The starting design was a 123-residue nanobody aimed at a bacterial plasmid stabilization system protein, and it had no convincing modelled position on that target. Every structure and every judgment about binding here came from computation, with nothing measured.

Target sequence: MSYQVTFTEIALKNLKTYPAKDQKLILQKIEQCAENPLNMPNVKKLVNFSPSYRLRAGNYRILFERDDVAKLIDVIDILPRREAYRRRD

Starting nanobody: QVQLQESGGGLVQAGGSLRLSCAASGRTSSIDGMGWFRQAPGKEREFVTAISLSDGSTNYADSVKGRFTISRDNAKNTAYLQMNSLKPEDTAVYYCAGGAVGWLTSPRLAGYWGQGTQVTVSS

The two are predicted to dock like this:
Amino acid sequence: MSYQVTFTEIALKNLKTYPAKDQKLILQKIEQCAENPLNMPNVKKLVNFSPSYRLRAGNYRILFERDDVAKLIDVIDILPRREAYRRRD
Amino acid sequence: QVQLQESGGGLVQAGGSLRLSCAASGRTSSIDGMGWFRQAPGKEREFVTAISLSDGSTNYADSVKGRFTISRDNAKNTAYLQMNSLKPEDTAVYYCAGGAVGWLTSPRLAGYWGQGTQVTVSS
């Protein structure tokens, strides 16, 4: 069961600033998650936070929402590990 | 609102060559990658090749490396796929794809698709 992937403009902008090898790793992890998101390791559901999910990709964190009805993963942001711990808002 | 217009498919003898084209129109600033996927009868759509429209970097499936070459003409918003040394196992419907990321290596990352063109390689 696979999901389609969309990206926010912020996620795309940040992704394009990272080295090409890191972009490839990040996209490979996103694709792997989209192929089987319910059984993907290194995904954490966050309670009372937005975005609701984090996926680890090396030294990066991929912040996303998941719509299980539409079969969609919406990548909200892609941040280095250090920045991903800051509150949003 | 990106439209992809494909051309160049057909029937060819093994060892022959074909060149596919894919012209993008509409809101082309929304894409940063173009490429091809293919689907043989009874199989899933598989990645063939992609090119980043921003830096020109390319990626190829192992099964086509050294035989296929992707290129682009940014002035025409067109990608080209030169297919050489064709084999019967290359027979498939070839789909042009466009997406927001330059590493367009999965159909799940594609936002736009062409109608597909048949490539048939006879022995």

Residues are numbered sequentially along each chain, without an antibody numbering scheme. Each trial changed the best design so far, called the parent, and was compared with it.

## Trial 1: D32N+R108T

Against the target, the D32N+R108T variant was predicted to perform worse than the parent. It removed a negative charge from CDR1 and a positive one from CDR3. Neither design had a dependable pose, so contacts could not explain the difference.

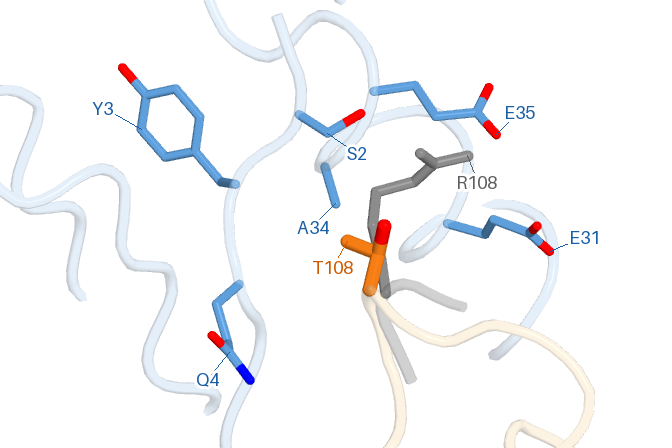
R108T near target S2, E31 and E35, with the old side chain in gray, the new one in orange and target residues in blue. In every panel, a dashed line is a polar contact in that particular model; the text follows the consensus of the predictions, so the two can differ.

## Trial 2: A100G+R108Q

The prediction for A100G+R108Q was unfavorable. Both changes lay in CDR3, where glycine removed a methyl group and glutamine replaced a charged side chain with a neutral one. The binder still had no clear placement, and neither change could be blamed individually.

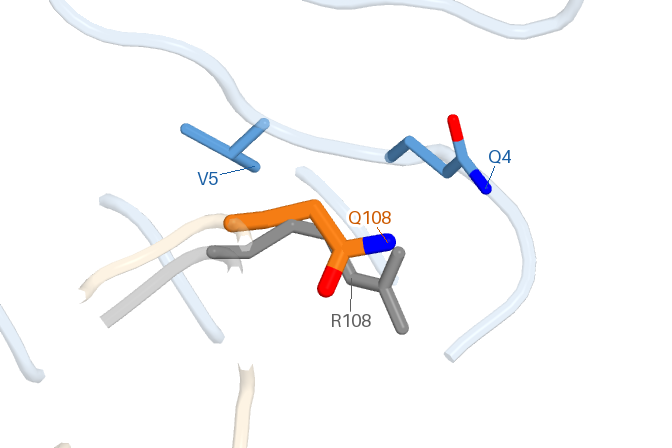
R108Q with target Q4 and V5, the old binder laid onto the new pose.

## Trial 3: R108F

With R108F in the binder, predicted affinity fell. An aromatic ring took the place of the charged CDR3 arginine, with no trustworthy contacts before or after. Since this change came alone, it suggested that the arginine had some value. The starting design remained the parent.

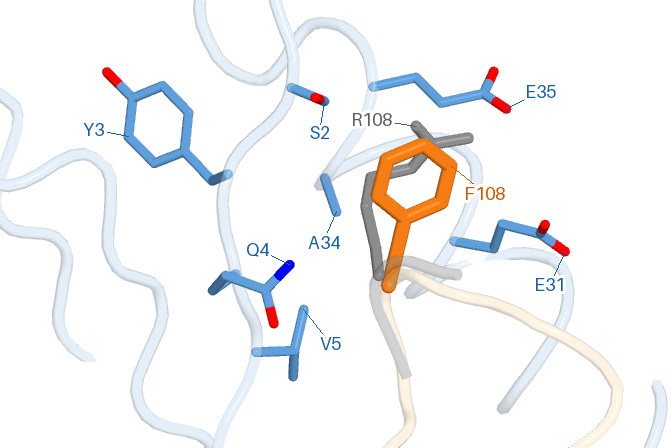
R108F with target V5, E31, A34 and E35.

## Trial 4: W103F+L104V

Swapping in W103F+L104V made a far stronger predicted binder, and a well-defined pose appeared. In CDR3, F103 lay against target A20, Q23 and K24, while V104 made no lasting contact with the target.

A phenyl ring suits such a helical surface, where it can cover an alanine and the carbon stems of longer polar side chains. It may have fitted better than the bulkier tryptophan, but V104 could also have helped by shaping the loop. The pair shared the credit and was carried forward in the new parent.

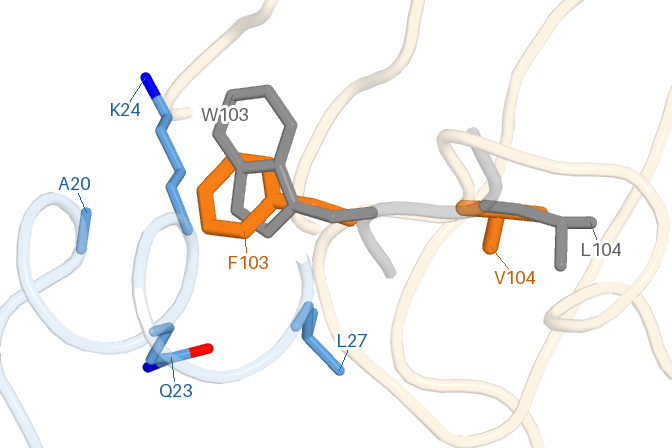
W103F+L104V with target A20, Q23, K24 and L27.

## Trial 5: F103M+R108D

F103M+R108D probably left the binder holding the target far less tightly, according to the prediction. In the parent, the binder's R108 formed salt bridges with target E31 and E35, hydrogen-bonded to S2 and the backbone of Y3, and packed against V5, E31 and A34.

Aspartate would bring a negative charge toward those glutamates, while methionine would replace the flat ring over target A20, Q23 and K24 with a flexible chain. Either could explain why the pose became unreliable.

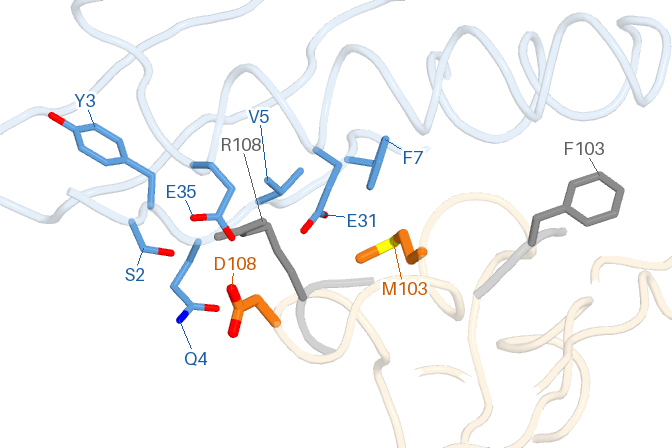
F103M+R108D laid onto the parent's pose, with target S2, Y3, V5, E31 and E35.

## Trial 6: A110P

For A110P, the computed verdict was a large loss. The binder's A110, in CDR3, had no persistent target contact, yet the variant had no reliable pose. Lost contacts at this position could not account for that. Proline restricts the backbone and removes its amide hydrogen, so it may have disturbed the loop's shape.

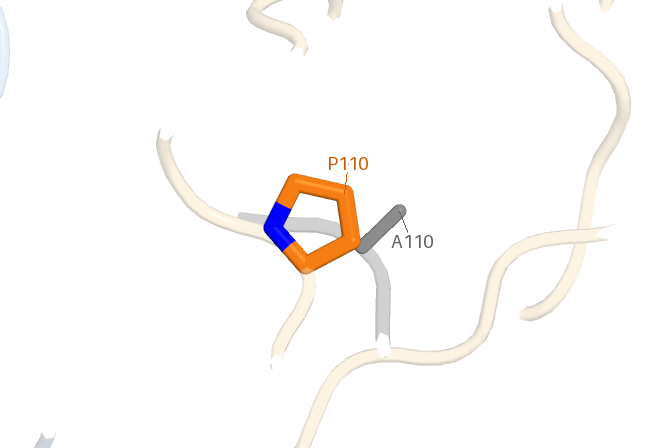
A110P, with no target residue close enough to be drawn.

## Trial 7: A100V

The A100V variant performed far worse than the parent in the prediction. The binder's A100 had rested against target L12, and with valine the model could no longer place the binder reliably. Valine is also hydrophobic, but it branches right beside the backbone, which may have been awkward at this spot.

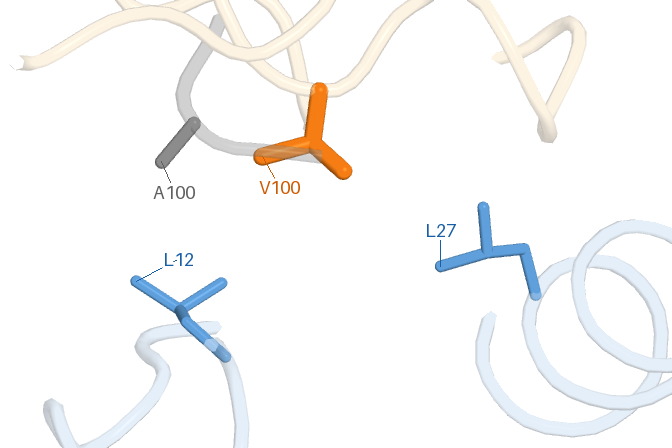
A100V laid onto the parent's pose, with target L12 and L27.

## Trial 8: A100Y

A100Y came out as unfavorable for predicted binding. Where alanine had touched only target L12, tyrosine reached F7, L12, L15 and L27, and the pose shifted. The binder gained packing between its S29 and target E9, a salt bridge from its D32 to target K16, and a backbone hydrogen bond between its R108 and target V5.

In exchange, the binder's V101 lost target F7 and L15, and its T58 lost a backbone hydrogen bond to target K24. Tyrosine seemed to take over surface that V101 already covered, so its extra contacts came at a price. The parent kept A100.

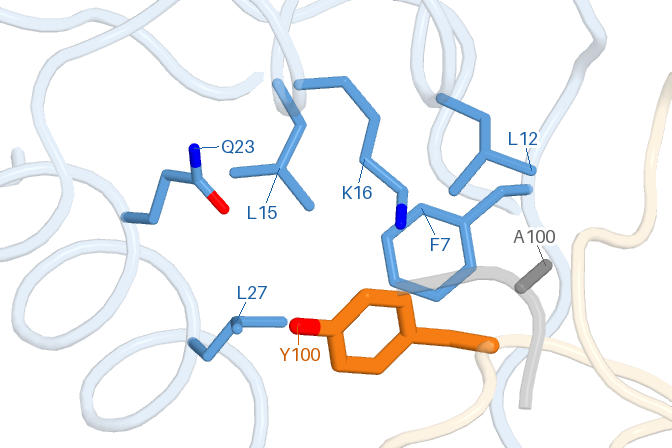
A100Y with target F7, L12, L15 and L27.

## Trial 9: R108F

When R108F went into the current parent, predicted affinity fell sharply. This time there was a pose to help interpret the change. Phenylalanine might have packed near target V5 and A34, but its side chain could form neither the salt bridges to E31 and E35 nor the hydrogen bonds to S2 and Y3. The variant had no clear placement, which suggested that those polar interactions mattered.

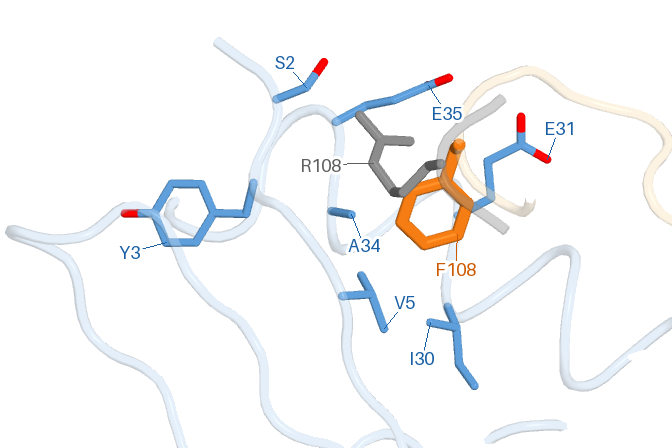
R108F with target S2, Y3, V5, E31, A34 and E35.

## Trial 10: N59Y+S106R

Introducing N59Y+S106R gave a much weaker predicted binder with an uncertain pose. In CDR2, N59 had only grazed target K24, while in CDR3, S106 had hydrogen-bonded to target E31.

An arginine near a glutamate can look attractive, but the binder's R108 already paired with both E31 and E35. A second arginine may have crowded that arrangement, or the tyrosine may have fitted poorly beside target K24. The trial did not separate these possibilities.

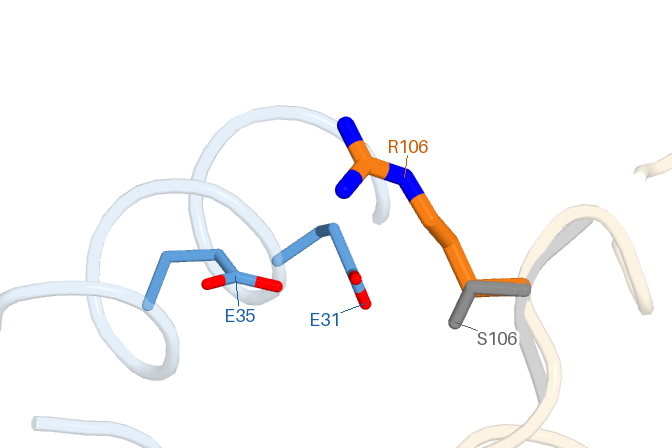
S106R laid onto the parent's pose, with target E31 and E35.

## Trial 11: L109F

L109F was expected to leave the binder gripping the target more tightly. In CDR3, leucine had packed against target F7 and L27. Phenylalanine kept both and extended to I30 and E31. Elsewhere, the binder's N59 settled against target K24, and its R108 lost contact with target V5.

The broader ring probably filled more of the hydrophobic surface between the target's strand and helix. This variant became the parent, carrying W103F+L104V+L109F.

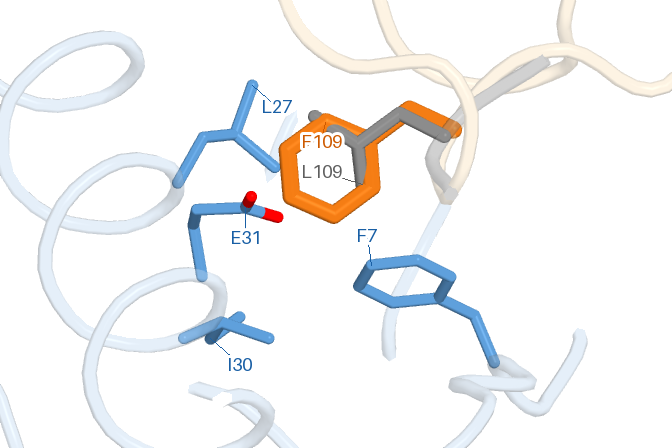
L109F with target F7, L27, I30 and E31.

## Trial 12: A100I+F103I

The computed result for A100I+F103I was a large loss, with no dependable pose. Isoleucine brought branching to the position facing target L12, as valine had, and replaced the ring over target A20, Q23 and K24. Hydrophobic character alone was evidently not enough, though the damage could not be divided between the two changes.

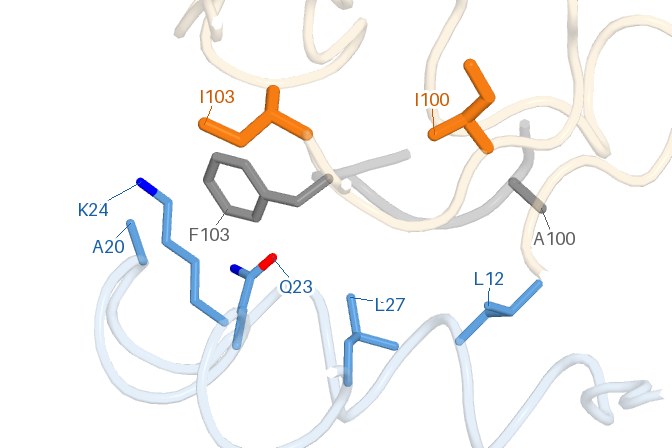
A100I+F103I with target L12, A20, Q23, K24 and L27.

## Trial 13: D32E+F103W

Against the target, D32E+F103W was predicted to do far worse than the parent. The binder's D32 had packed against target K16, and glutamate kept its charge while adding length. Tryptophan restored the starting residue at the position facing target A20, Q23 and K24.

The pose became uncertain again. That fitted a preference for phenylalanine at 103, but D32E could also have been responsible.

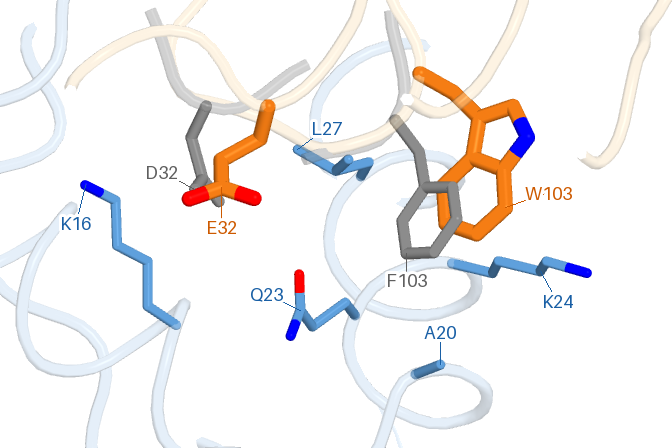
D32E+F103W with target K16, A20, Q23 and K24.

## Trial 14: A100L

The prediction for A100L was strongly unfavorable, and the variant had no well-defined pose. Leucine branches farther from the backbone than valine, so branch position alone could not explain the trouble beside target L12. More likely, the parent's arrangement had room for little more than alanine. Even tyrosine had been accommodated only with a shifted pose and weaker predicted binding.

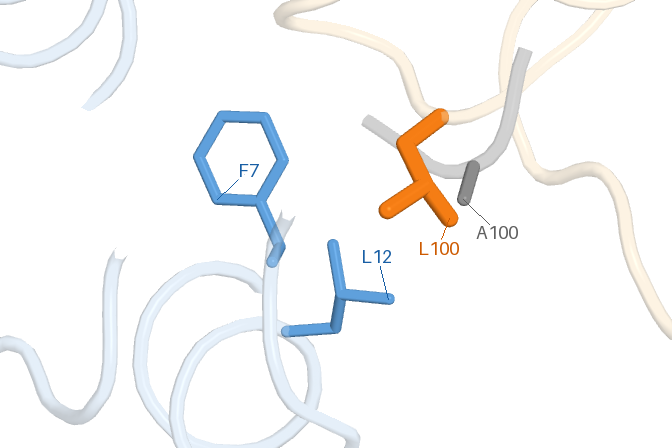
A100L laid onto the parent's pose, with target F7 and L12.

## Trial 15: R108K

Putting R108K into the binder caused a steep drop in predicted affinity and left its placement unclear. Lysine kept the positive charge, so charge alone did not suffice. Arginine's longer side chain ends in a flat group with several hydrogen-bond donors, which probably let it engage target E31, E35, S2 and the Y3 backbone together.

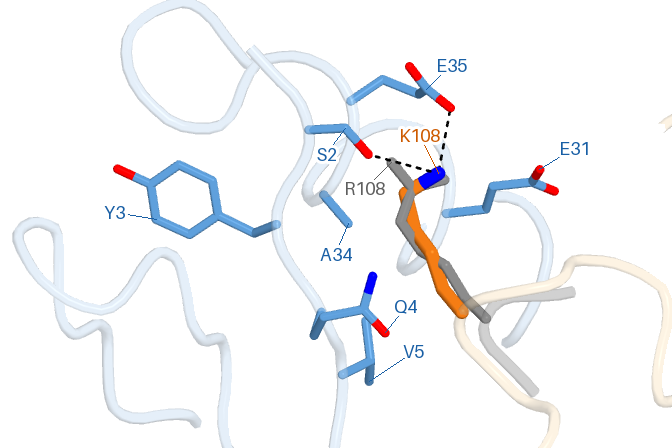
R108K with target S2, Y3, E31, A34 and E35.

## Trial 16: G102Q

Swapping in G102Q produced a far weaker predicted binder. The binder's G102, in CDR3, had only brushed target Q23, and the glutamine variant had no reliable pose. That light contact explained little. Glycine may have allowed a close approach to the helix, or a backbone turn that positioned the neighboring V101 and F103.

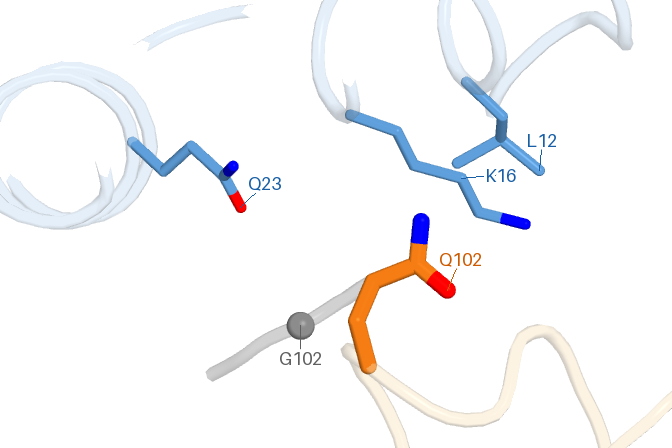
G102Q with target L12, K16 and Q23.

## Trial 17: F109I

By the prediction, F109I left the binder attached far less tightly, and its pose became uncertain. Phenylalanine had spanned target F7, L27, I30 and E31. Leucine, the same size as isoleucine, had earlier supported a clear pose, so lost bulk was probably only part of the reason. Isoleucine's branch next to the backbone may also have been a poor fit.

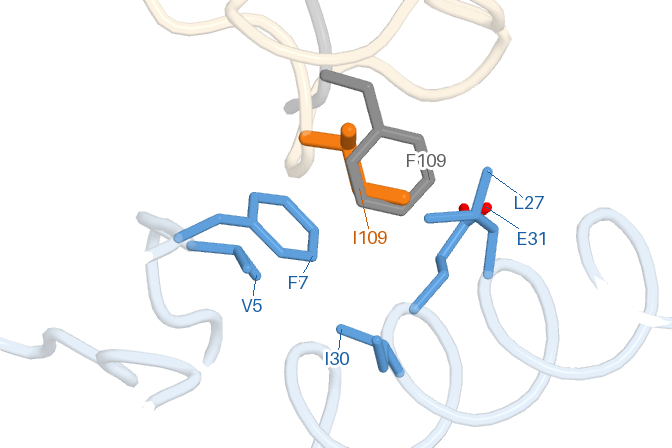
F109I with target F7, L27, I30 and E31.

## Trial 18: F103H+S106F

For F103H+S106F, the predicted verdict was a large loss. Histidine offered a smaller, more polar ring to target A20, Q23 and K24. Phenylalanine replaced a serine that had both packed against target E31 and hydrogen-bonded to it, adding bulk and removing the hydroxyl. No convincing pose remained, and either change could have been the cause.

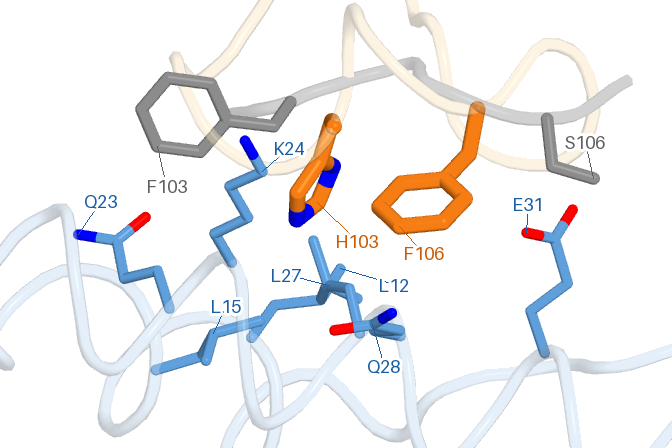
F103H+S106F with target Q23, K24, L27 and E31.

## The final design and what the target wants

The best design overall came from trial 11 and carried W103F+L104V+L109F. It was predicted to bind far better than the start, with a confidently modelled interface.

Final nanobody: QVQLQESGGGLVQAGGSLRLSCAASGRTSSIDGMGWFRQAPGKEREFVTAISLSDGSTNYADSVKGRFTISRDNAKNTAYLQMNSLKPEDTAVYYCAGGAVGFVTSPRFAGYWGQGTQVTVSS

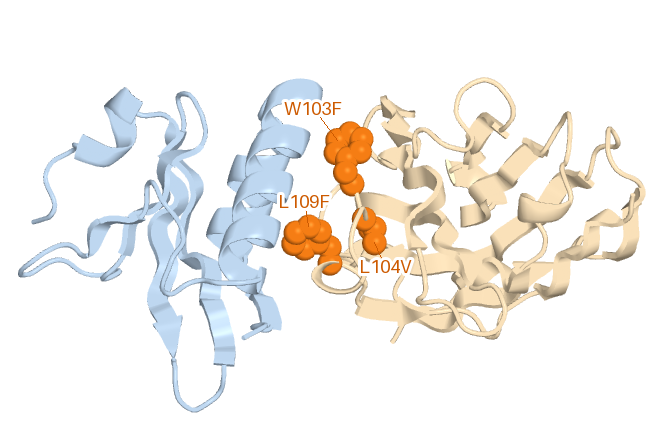
The whole final complex, with the target in pale blue, the binder in pale orange and the side chains that differ from the start as orange spheres.

The predictions favored an interface carried mainly by CDR3, with closely fitted hydrophobic residues. Phenylalanine was preferred at binder position 109, against target F7, L27, I30 and E31. Alanine was preferred at 100, against target L12, while the binder's V101, never varied, covered target F7, L15 and L27. The binder's F103 covered target A20, Q23 and K24, although it arrived with V104 and was never changed alone.

At the target's acidic patch, the predictions favored arginine at binder position 108, pairing with E31 and E35 and hydrogen-bonding to S2 and Y3. The binder's small, polar S106 added a hydrogen bond to target E31. Outside CDR3, the binder's D32 met target K16, and its T58 and N59 met target K24.

The clearest changes to avoid, by these predictions, were larger side chains at 100, glutamine at 102, lysine or phenylalanine at 108, isoleucine at 109 and proline at 110. Bulky residues at 106 and replacements for F103 also fared badly, though only in paired changes. Overall, the modelled target preferred a precise shape over added bulk or a merely matching charge.